Antibody Fv variants against a cupin protein

The target is a cupin type-1 domain-containing protein from Dothideomycetidae: MAFKSTNLKERVDTVQEHWHPQHILTLNSSHSIKVASIKGDFVWHSHPDTDELFYCVSGGPFRIELCTSATSPQEAETKGPDETVNLRIGDVFCVPKAMQHRPMADVETGIMLIEKVGTVNTGERERDERTKDVPESAGK

The starting binder is an antibody Fv: VH: QVQLVQSGAEVKKPGASVKVSCKAFGYNITSQSMHWVRQAPGQGLEWVGWIHHNKDITRYAQKFQGRVTMTRDTSISTAYMELSRLRSDDTAVYYCARTGGGMGGALASWGQGTMVTVSS VL: DIQMTQSPSSVSASVGDRVTIACQASQYIDNNLNWYQQRPGKAPQLLIYKASSLQSGVPSRFSGSGSGTDFTLTINSLQPEDFATYYCQQSNDIPTTFGGGTKLEIK

Modelled complex:
């Protein structure tokens, strides 16, 4: 295969549904670079073994709510956010490992993510339950 | 309950065109992407192309570039696939299939299929 | 394009048997691997999405496993209605691609 670059905006345009990151490439056999299309509110979640870098590719701005005092998504849901980070096109922010967070976008927004390979965007149990609750895109 | 109902079987001569419709019930067609997949008699599944759920974005498999057009009419909840310059190896059942919410691009609902026969 | 290699192309088995079907992607796709069942004369039906999640209404004798490039569909205690053709599909990239299929036949 010839060497070629990937355009993040063009790749975001082929993401099939909101909140489903698509793998683009692996860095150092350890980290995945992904893109996603997002709109609406995601679920509270954390990643105990990886930081999660967010970069705004298109649309936006979007925001990331943080609950720095919570140790579970249920606790974060009850307490609500204690910090909020806004990202416009070109902005980057890294969510530390184990921190409860919830990305939110009022308009269709394209993002790039960097995190350890094999990371699930909602946490294993949280994703299964929250996936069924996602408005409009839940299907059945 | 989601249902995809396709137009009826077509018999065409080589060089002609066919336009298959896929009417959606039970969901908003702007919420999920629509794929078209064909299956020649006795063969496996072959992806033809895709139309994005809410943007004017389509992508087609390379072998169909220049011969296929996928469109939709959201006012009647219907997707279309038009294949031109038909040849005998285009004989297949053509399926529409939509993605499922939260399923990572999996094709959760399929139409019943439309047989397109191309013969001289 | 991501190539999907599915094996075996066919398998003969008896009711009650355990059957495994393999699918390999030509590049890393996370868990964006889906499985379909197609009975003769019918449209395909989704069985498993995101490598291991069962679609609503699919019996628990079906299970999926794997991530990255190597994936497996397992059918425990095969039933008469399970004799069909099975396809894997990667949904990480557009173009999305299917494996060649595995025809499961009665022995």
């Amino acid at each position: 295969m010839a060497f070629k670059s990937t355009n993040l905006k063009e790749r975001v345009d082929t993401v099939q549904e909101h909140w489903h990151p698509q793998h683009i490439l692996t860095l150092n056999s350890s980290h995945s670079i992904k893109v996603a299309s997002i709109k609406g509110d995601f679920v509270w979640h954390s990643h105990p073994d990886t930081d999660e870098l967010f970069y705004c590719v298109s649309g936006g701005p979007f925001r990331i709510e943080l609950c720095t005092s919570a140790t579970s998504p249920q606790e974060a849901e009850t307490k609500g956010p204690d910090e909020t980070v806004n990202l416009r096109i070109g902005d980057v922010f890294c969510v530390p490992k184990a921190m409860q967070h919830r990305p939110m976008a009022d308009v269709e927004t394209g993002i790039m993510l960097i995190e350890k390979v094999g990371t699930v965007n909602t946490g294993e149990r949280e994703r299964d339950e929250r996936t069924k609750d996602v408005p409009e895109s839940a299907g059945k | 309950q989601v249902q995809l109902v396709q137009s009826g079987a077509e018999v065409k001569k080589p060089g002609a065109s066919v336009k298959v419709s896929c009417k959606a019930f039970g969901y908003n067609i702007t919420s999920q992407s629509m794929h078209w997949v064909r299956q020649a008699p006795g063969q496996g599944l072959e992806w033809v192309g895709w139309i994005h759920h809410n943007k004017d974005i389509t992508r087609y498999a390379q072998k169909f570039q220049g011969r296929v057009t996928m469109t939709r009419d959201t006012s009647i909840s219907t997707a279309y696939m038009e294949l031109s310059r038909l040849r005998s190896d285009d004989t297949a059942v053509y399926y529409c299939a939509r993605t499922g919410g939260g399923m990572g691009g999996a094709l959760a609902s399929w139409g019943q299929g439309t047989m397109v026969t191309v013969s001289s | 394009d991501i190539q999907m290699t599915q094996s075996p192309s066919s398998v003969s088995a008896s009711v009650g048997d355990r059957v495994t079907i393999a699918c390999q992607a030509s590049q890393y796709i996370d868990n964006n691997l889906n499985w379909y069942q197609q009975r003769p004369g019918k449209a395909p039906q989704l069985l498993i999405y995101k490598a291991s999640s069962l679609q609503s209404g699919v019996p628990s004798r079906f299970s999926g496993s794997g991530s990255g490039t190597d994936f497996t569909l397992t059918i425990n205690s095969l039933q008469p209605e399970d004799f069909a053709t099975y396809y894997c599909q990667q949904s990480n990239d557009i173009p999305t691609t299917f494996g060649g299929g595995t025809k499961l036949e009665i022995k």

The site centers on the target's stretch from Arg11 to His23, which runs from a helix through a loop into a strand. It is largely polar, and Glu108, Val117 and residues near the C terminus also contribute. In the starting design, VH Trp50 and VL Ile94 rest against target Thr14 and Gln16, while VH Lys55 pairs with target Asp13 and Glu108.

Binder residues are marked VH or VL, and numbering is sequential along each chain. All structures and outcomes here are computed, so each verdict reflects a prediction and not an experiment.

1. Q: What does VH Met103Arg, in CDR-H3, do? A: Predicted affinity is higher, and this becomes the best design so far. The methionine only grazes target Glu17. The arginine hydrogen-bonds to Glu17 through its backbone, bonds to the backbone of target Val134 and forms a salt bridge with target Glu136. A long, positive side chain seems to suit this acidic area, even though VH Ser33 and VH His53 lose their hydrogen bonds to the target's Gln16 backbone.

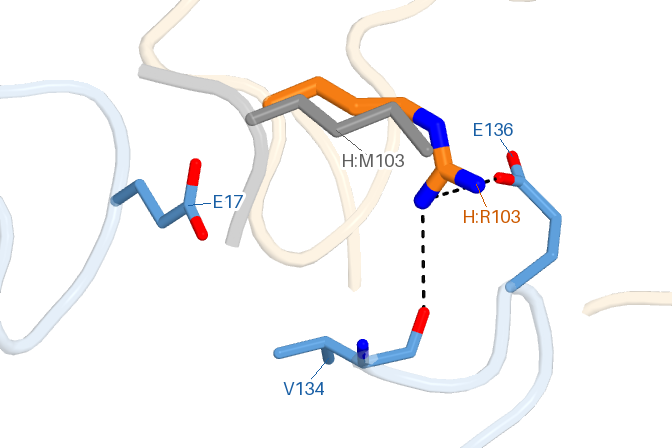
VH Met103Arg, with the old side chain in gray, the new one in orange, and target Glu17, Val134 and Glu136 in blue. The close-ups each come from a single predicted structure, whose polar contacts are dashed; the text follows the consensus of the predictions, so the two can differ.

2. Q: How does VH Gly105His, further along that loop, fare? A: It brings a predicted gain and is carried forward with VH Arg103. Glycine scarcely meets target Gln16 and Glu17. Histidine nestles against target Val15, Gln16, His20 and Gln22, and hydrogen-bonds to the backbone and side chain of Gln16. Its polar ring probably fills space that glycine leaves empty. Nearby, VH His52 gains a bond to the target's Val15 backbone and VH Trp50 to Gln16, while VH Arg59 and VL Ile94 lose their packing against target Thr14.

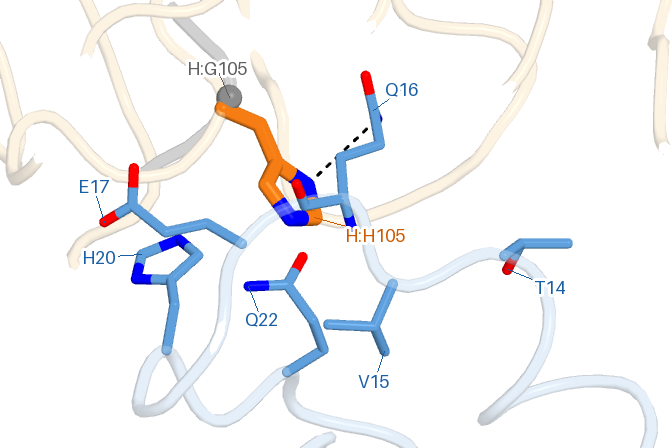
VH Gly105His among target Thr14, Val15, Gln16, Glu17, His20 and Gln22.

3. Q: What about VH His105Asn at the same position? A: This variant is predicted to bind more weakly, so histidine stays. Asparagine still lies against target Gln16 and hydrogen-bonds to target Gln22, but it gives up the bonds to Gln16 and the packing with Val15, His20 and Gln22. Polarity alone appears insufficient without the ring's broader surface.

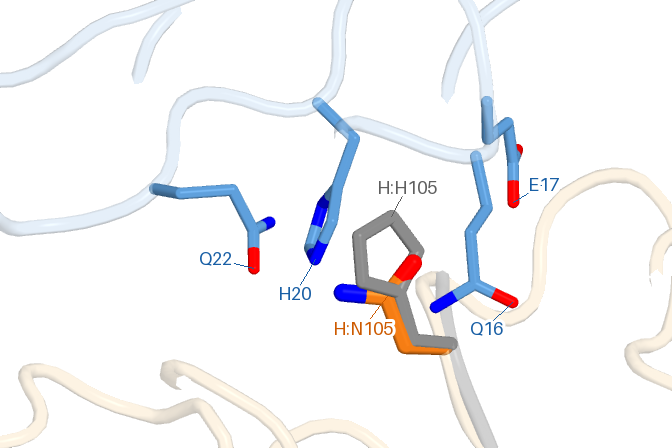
VH His105Asn with target Gln16, Glu17, His20 and Gln22, the old binder overlaid on the new pose.

4. Q: What follows from VL Asn92Glu in CDR-L3? A: Predicted affinity is lower than for the best design so far. The asparagine bonds through its backbone to target Arg11, leans on target His23 and bonds to that residue's backbone. Glutamate finds no lasting contact, and the binder shifts, gaining backbone bonds through CDR-H1 but losing contacts in CDR-H2. Being longer, charged and without a side-chain hydrogen-bond donor, it is probably a poor stand-in for the amide.

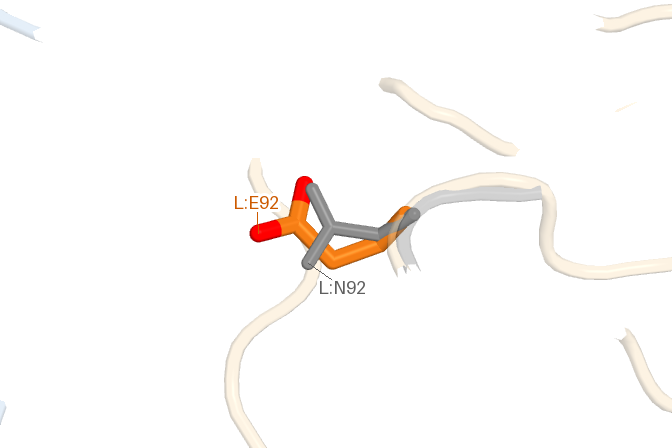
VL Asn92Glu, the old binder overlaid on the new pose, with no target residue near enough to draw.

5. Q: How does VL Ile94Tyr, also in CDR-L3, compare? A: Predicted affinity is essentially unchanged, and isoleucine is kept. By now the isoleucine only brushes target Gln16. Tyrosine covers target Thr14 and hydrogen-bonds to its backbone and to Gln16. The contacts do not explain why these additions bring no benefit.

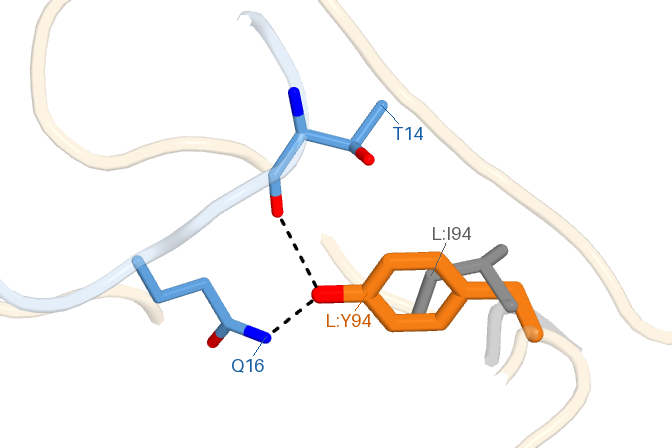
VL Ile94Tyr beside target Thr14 and Gln16.

6. Q: What is the effect of VH Trp50His in CDR-H2? A: The result is a predicted loss. Tryptophan spans target Thr14 and Gln16 and hydrogen-bonds to the latter, whereas histidine keeps only the Gln16 packing. The pose moves, and VH Lys55 loses its salt bridges to target Asp13 and Glu108. A plausible cause is that the smaller ring uncovers Thr14 with nothing else taking its place.

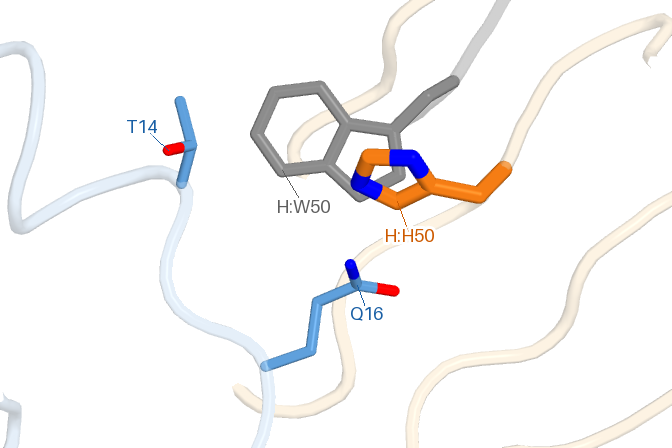
VH Trp50His beside target Thr14 and Gln16.

7. Q: What happens with VL Ser91Arg in CDR-L3? A: Predicted affinity is much lower. Serine makes only glancing contact with target Gln22, and arginine does little more with target His20 and Gln22. CDR-H3 gains contacts with target Glu17, but VH His52, VH His53 and VH Lys55 lose theirs with target Val15, Gln16 and Glu108, respectively. The larger side chain may disturb how the neighboring loops sit.

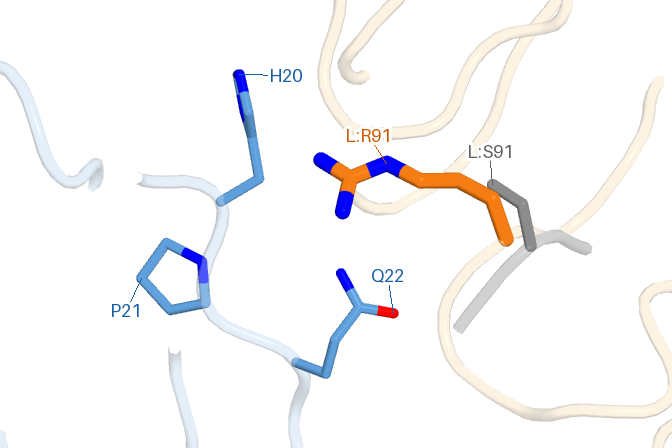
VL Ser91Arg near target His20, Pro21 and Gln22.

8. Q: What does VH His52Tyr/VH Gly100His/VL Asp93Ala do across CDR-H2, CDR-H3 and CDR-L3? A: It gives a large predicted loss. Beforehand, VH His52 bonds to the target's Val15 backbone, VH Gly100 skims target Glu17, and VL Asp93 forms a salt bridge with target Arg11. The variant cannot be placed reliably on the target, so its contacts are unknown, and no single substitution can be blamed.

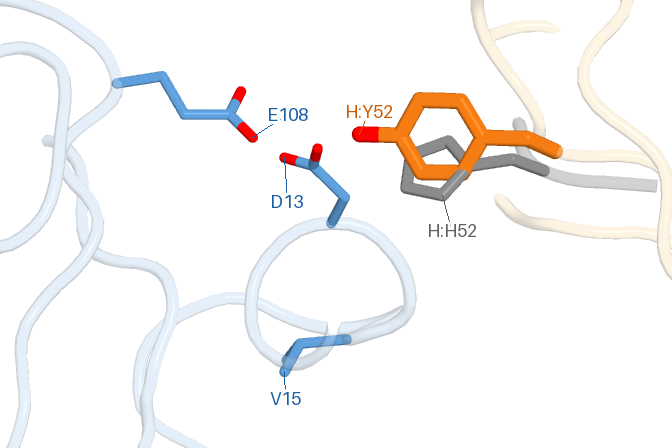
VH His52Tyr with target Asp13, Val15 and Glu108, the variant overlaid on the earlier design's pose.

9. Q: Back in CDR-L3, how does VL Ser91Tyr fare? A: It is predicted to bind far more weakly. Unlike serine, the ring packs against target His20, but VH His52 and VH His53 again lose their contacts, and the VH Gly104 backbone lets go of target Glu17. Since a neutral ring and a charged arginine both do badly, size looks like the shared problem.

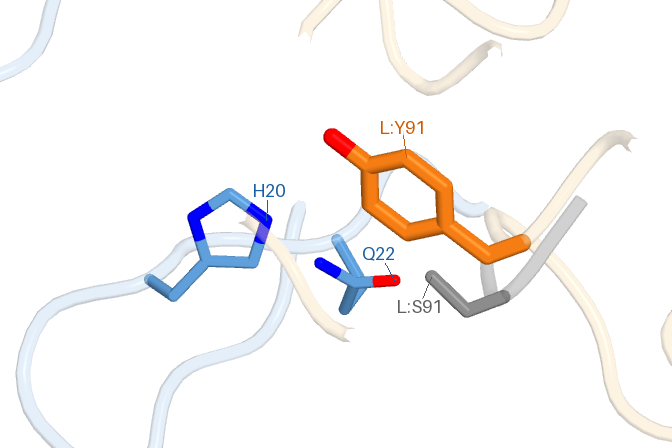
VL Ser91Tyr near target His20 and Gln22.

10. Q: What comes of VH Ser33Phe in CDR-H1? A: Predicted affinity is lower. Serine sits against target Gln16, and phenylalanine reaches target Thr14 as well. However, VH Trp50 loses its packing and hydrogen bond with Gln16, and VH His52 loses its bond to target Val15. The added bulk seems to compete with neighbors for the same surface.

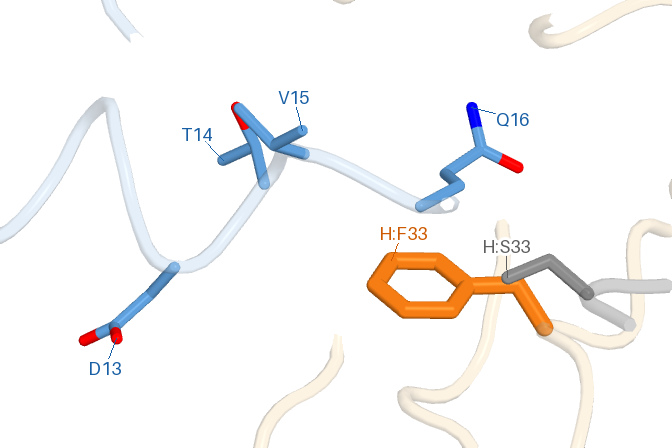
VH Ser33Phe with target Asp13, Thr14, Val15 and Gln16.

11. Q: How does VH Ile57Val/VL Lys50Glu/VL Ser91Met compare? A: The predicted loss is large. In CDR-H2, the shorter valine nearly loses touch with target Asp13. In CDR-L2, glutamate trades lysine's packing against target His20 for a hydrogen bond, while VL Asn32 loses its own bond to that residue. In CDR-L3, methionine only grazes target Gln16 and Gln22. VH His52 and VH His53 lose the same contacts as with the other replacements of VL Ser91, which makes the methionine a suspect, although its effect is not isolated.

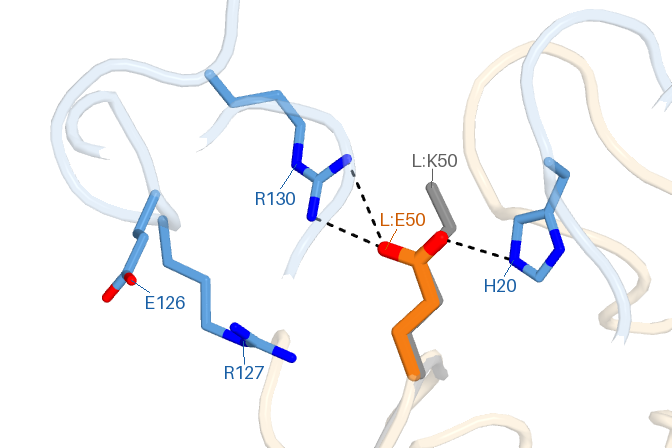
VL Lys50Glu with target His20, Glu126, Arg127 and Arg130.

12. Q: What about VH Trp50Tyr/VH Arg103Glu/VL Tyr28Leu? A: This variant is predicted to bind more weakly. VH Tyr50 keeps the packing against target Gln16 but not the hydrogen bond, and it bonds to the target's Thr14 backbone instead of covering that residue. VH Arg103 only brushes target Glu17 in the best design so far, and glutamate is similarly loose beside target Lys132. In CDR-L1, leucine retains target His23 but loses Val117. Reduced packing and a negative charge near acidic residues could each contribute.

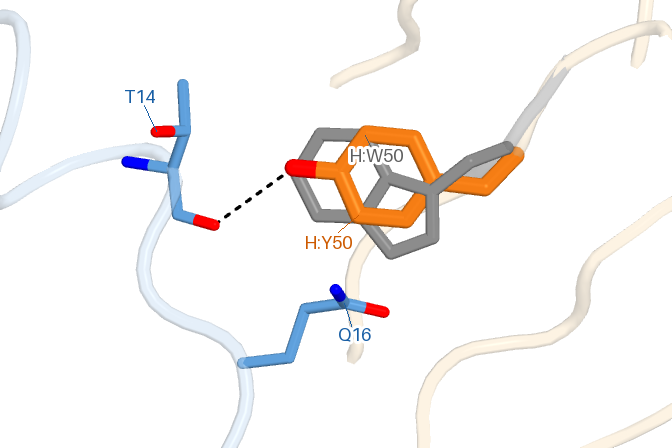
VH Trp50Tyr with target Thr14 and Gln16, the old binder overlaid on the new pose.

13. Q: Returning to CDR-H1, what does VH Ser33Arg do? A: Predicted affinity is far lower. Serine fits against target Gln16, but the arginine variant yields no trustworthy pose from which to read contacts. Together with the phenylalanine result, this suggests that the position has little room.

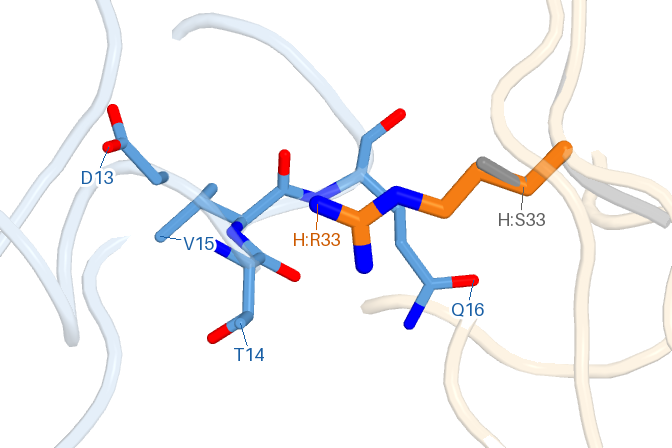
VH Ser33Arg with target Asp13, Thr14, Val15 and Gln16, the variant overlaid on the earlier design's pose.

14. Q: What happens with VH Trp50Asn/VH Gly101Ala/VL Ile94Trp? A: It is predicted to bind more tightly, and all three substitutions are kept. VH Asn50 hardly reaches target Gln16, but VL Trp94 now covers target Thr14 and Gln16 and hydrogen-bonds to Thr14. In CDR-H3, VH Ala101 lightly touches target Glu17 and Val134. VH Arg59 returns to Thr14 and VL Asn32 bonds to the target's Pro21 backbone, while VL Asp93 loses its salt bridge to target Arg11. The tryptophan's job appears to pass from VH to VL, though no substitution can be credited alone.

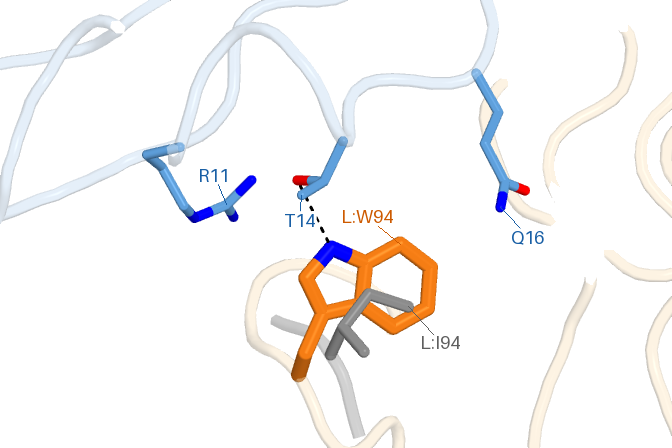
VL Ile94Trp with target Arg11, Thr14 and Gln16.

The best design overall is variant 14, carrying VH Trp50Asn/Gly101Ala/Met103Arg/Gly105His and VL Ile94Trp. Its predicted affinity is much higher than the starting design's, and its interface is modelled with confidence.

Its sequence is: VH: QVQLVQSGAEVKKPGASVKVSCKAFGYNITSQSMHWVRQAPGQGLEWVGNIHHNKDITRYAQKFQGRVTMTRDTSISTAYMELSRLRSDDTAVYYCARTGAGRGHALASWGQGTMVTVSS VL: DIQMTQSPSSVSASVGDRVTIACQASQYIDNNLNWYQQRPGKAPQLLIYKASSLQSGVPSRFSGSGSGTDFTLTINSLQPEDFATYYCQQSNDWPTTFGGGTKLEIK

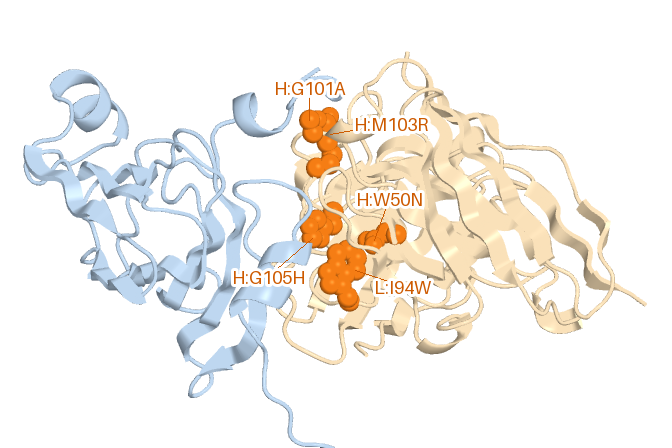
The final complex, with the target in pale blue, the binder in pale orange and the side chains that differ from the start as orange spheres.

What does this target want from a binder? The predictions favor close packing and hydrogen bonding around target Thr14 to Gln22. Histidine at VH 105 supplies both, and does better than glycine or asparagine. They also favor a tryptophan over target Thr14 and Gln16, from VH 50 or, in the best combination, from VL 94. Arginine is preferred to methionine at VH 103, near target Val134 and Glu136, and asparagine to glutamate at VL 92, against target His23.

Around these positions, the final model has VH His35 bonded to target Gln16, VH His52 to the target's Val15 backbone, and the backbones of VH Gly102 and VH Gly104 to target Glu17. VL Tyr28 lies against target His23 and Val117. Positive side chains meet the target's acids: VH Lys55 pairs with Asp13 and Glu108, VH Arg98 with Glu136, and VL Lys50 with Glu17.

The predictions argue against large side chains in place of VH Ser33 or VL Ser91, and against shrinking VH Trp50 without replacing its packing. A new contact appears to be worth little if it displaces those that neighboring loops already make.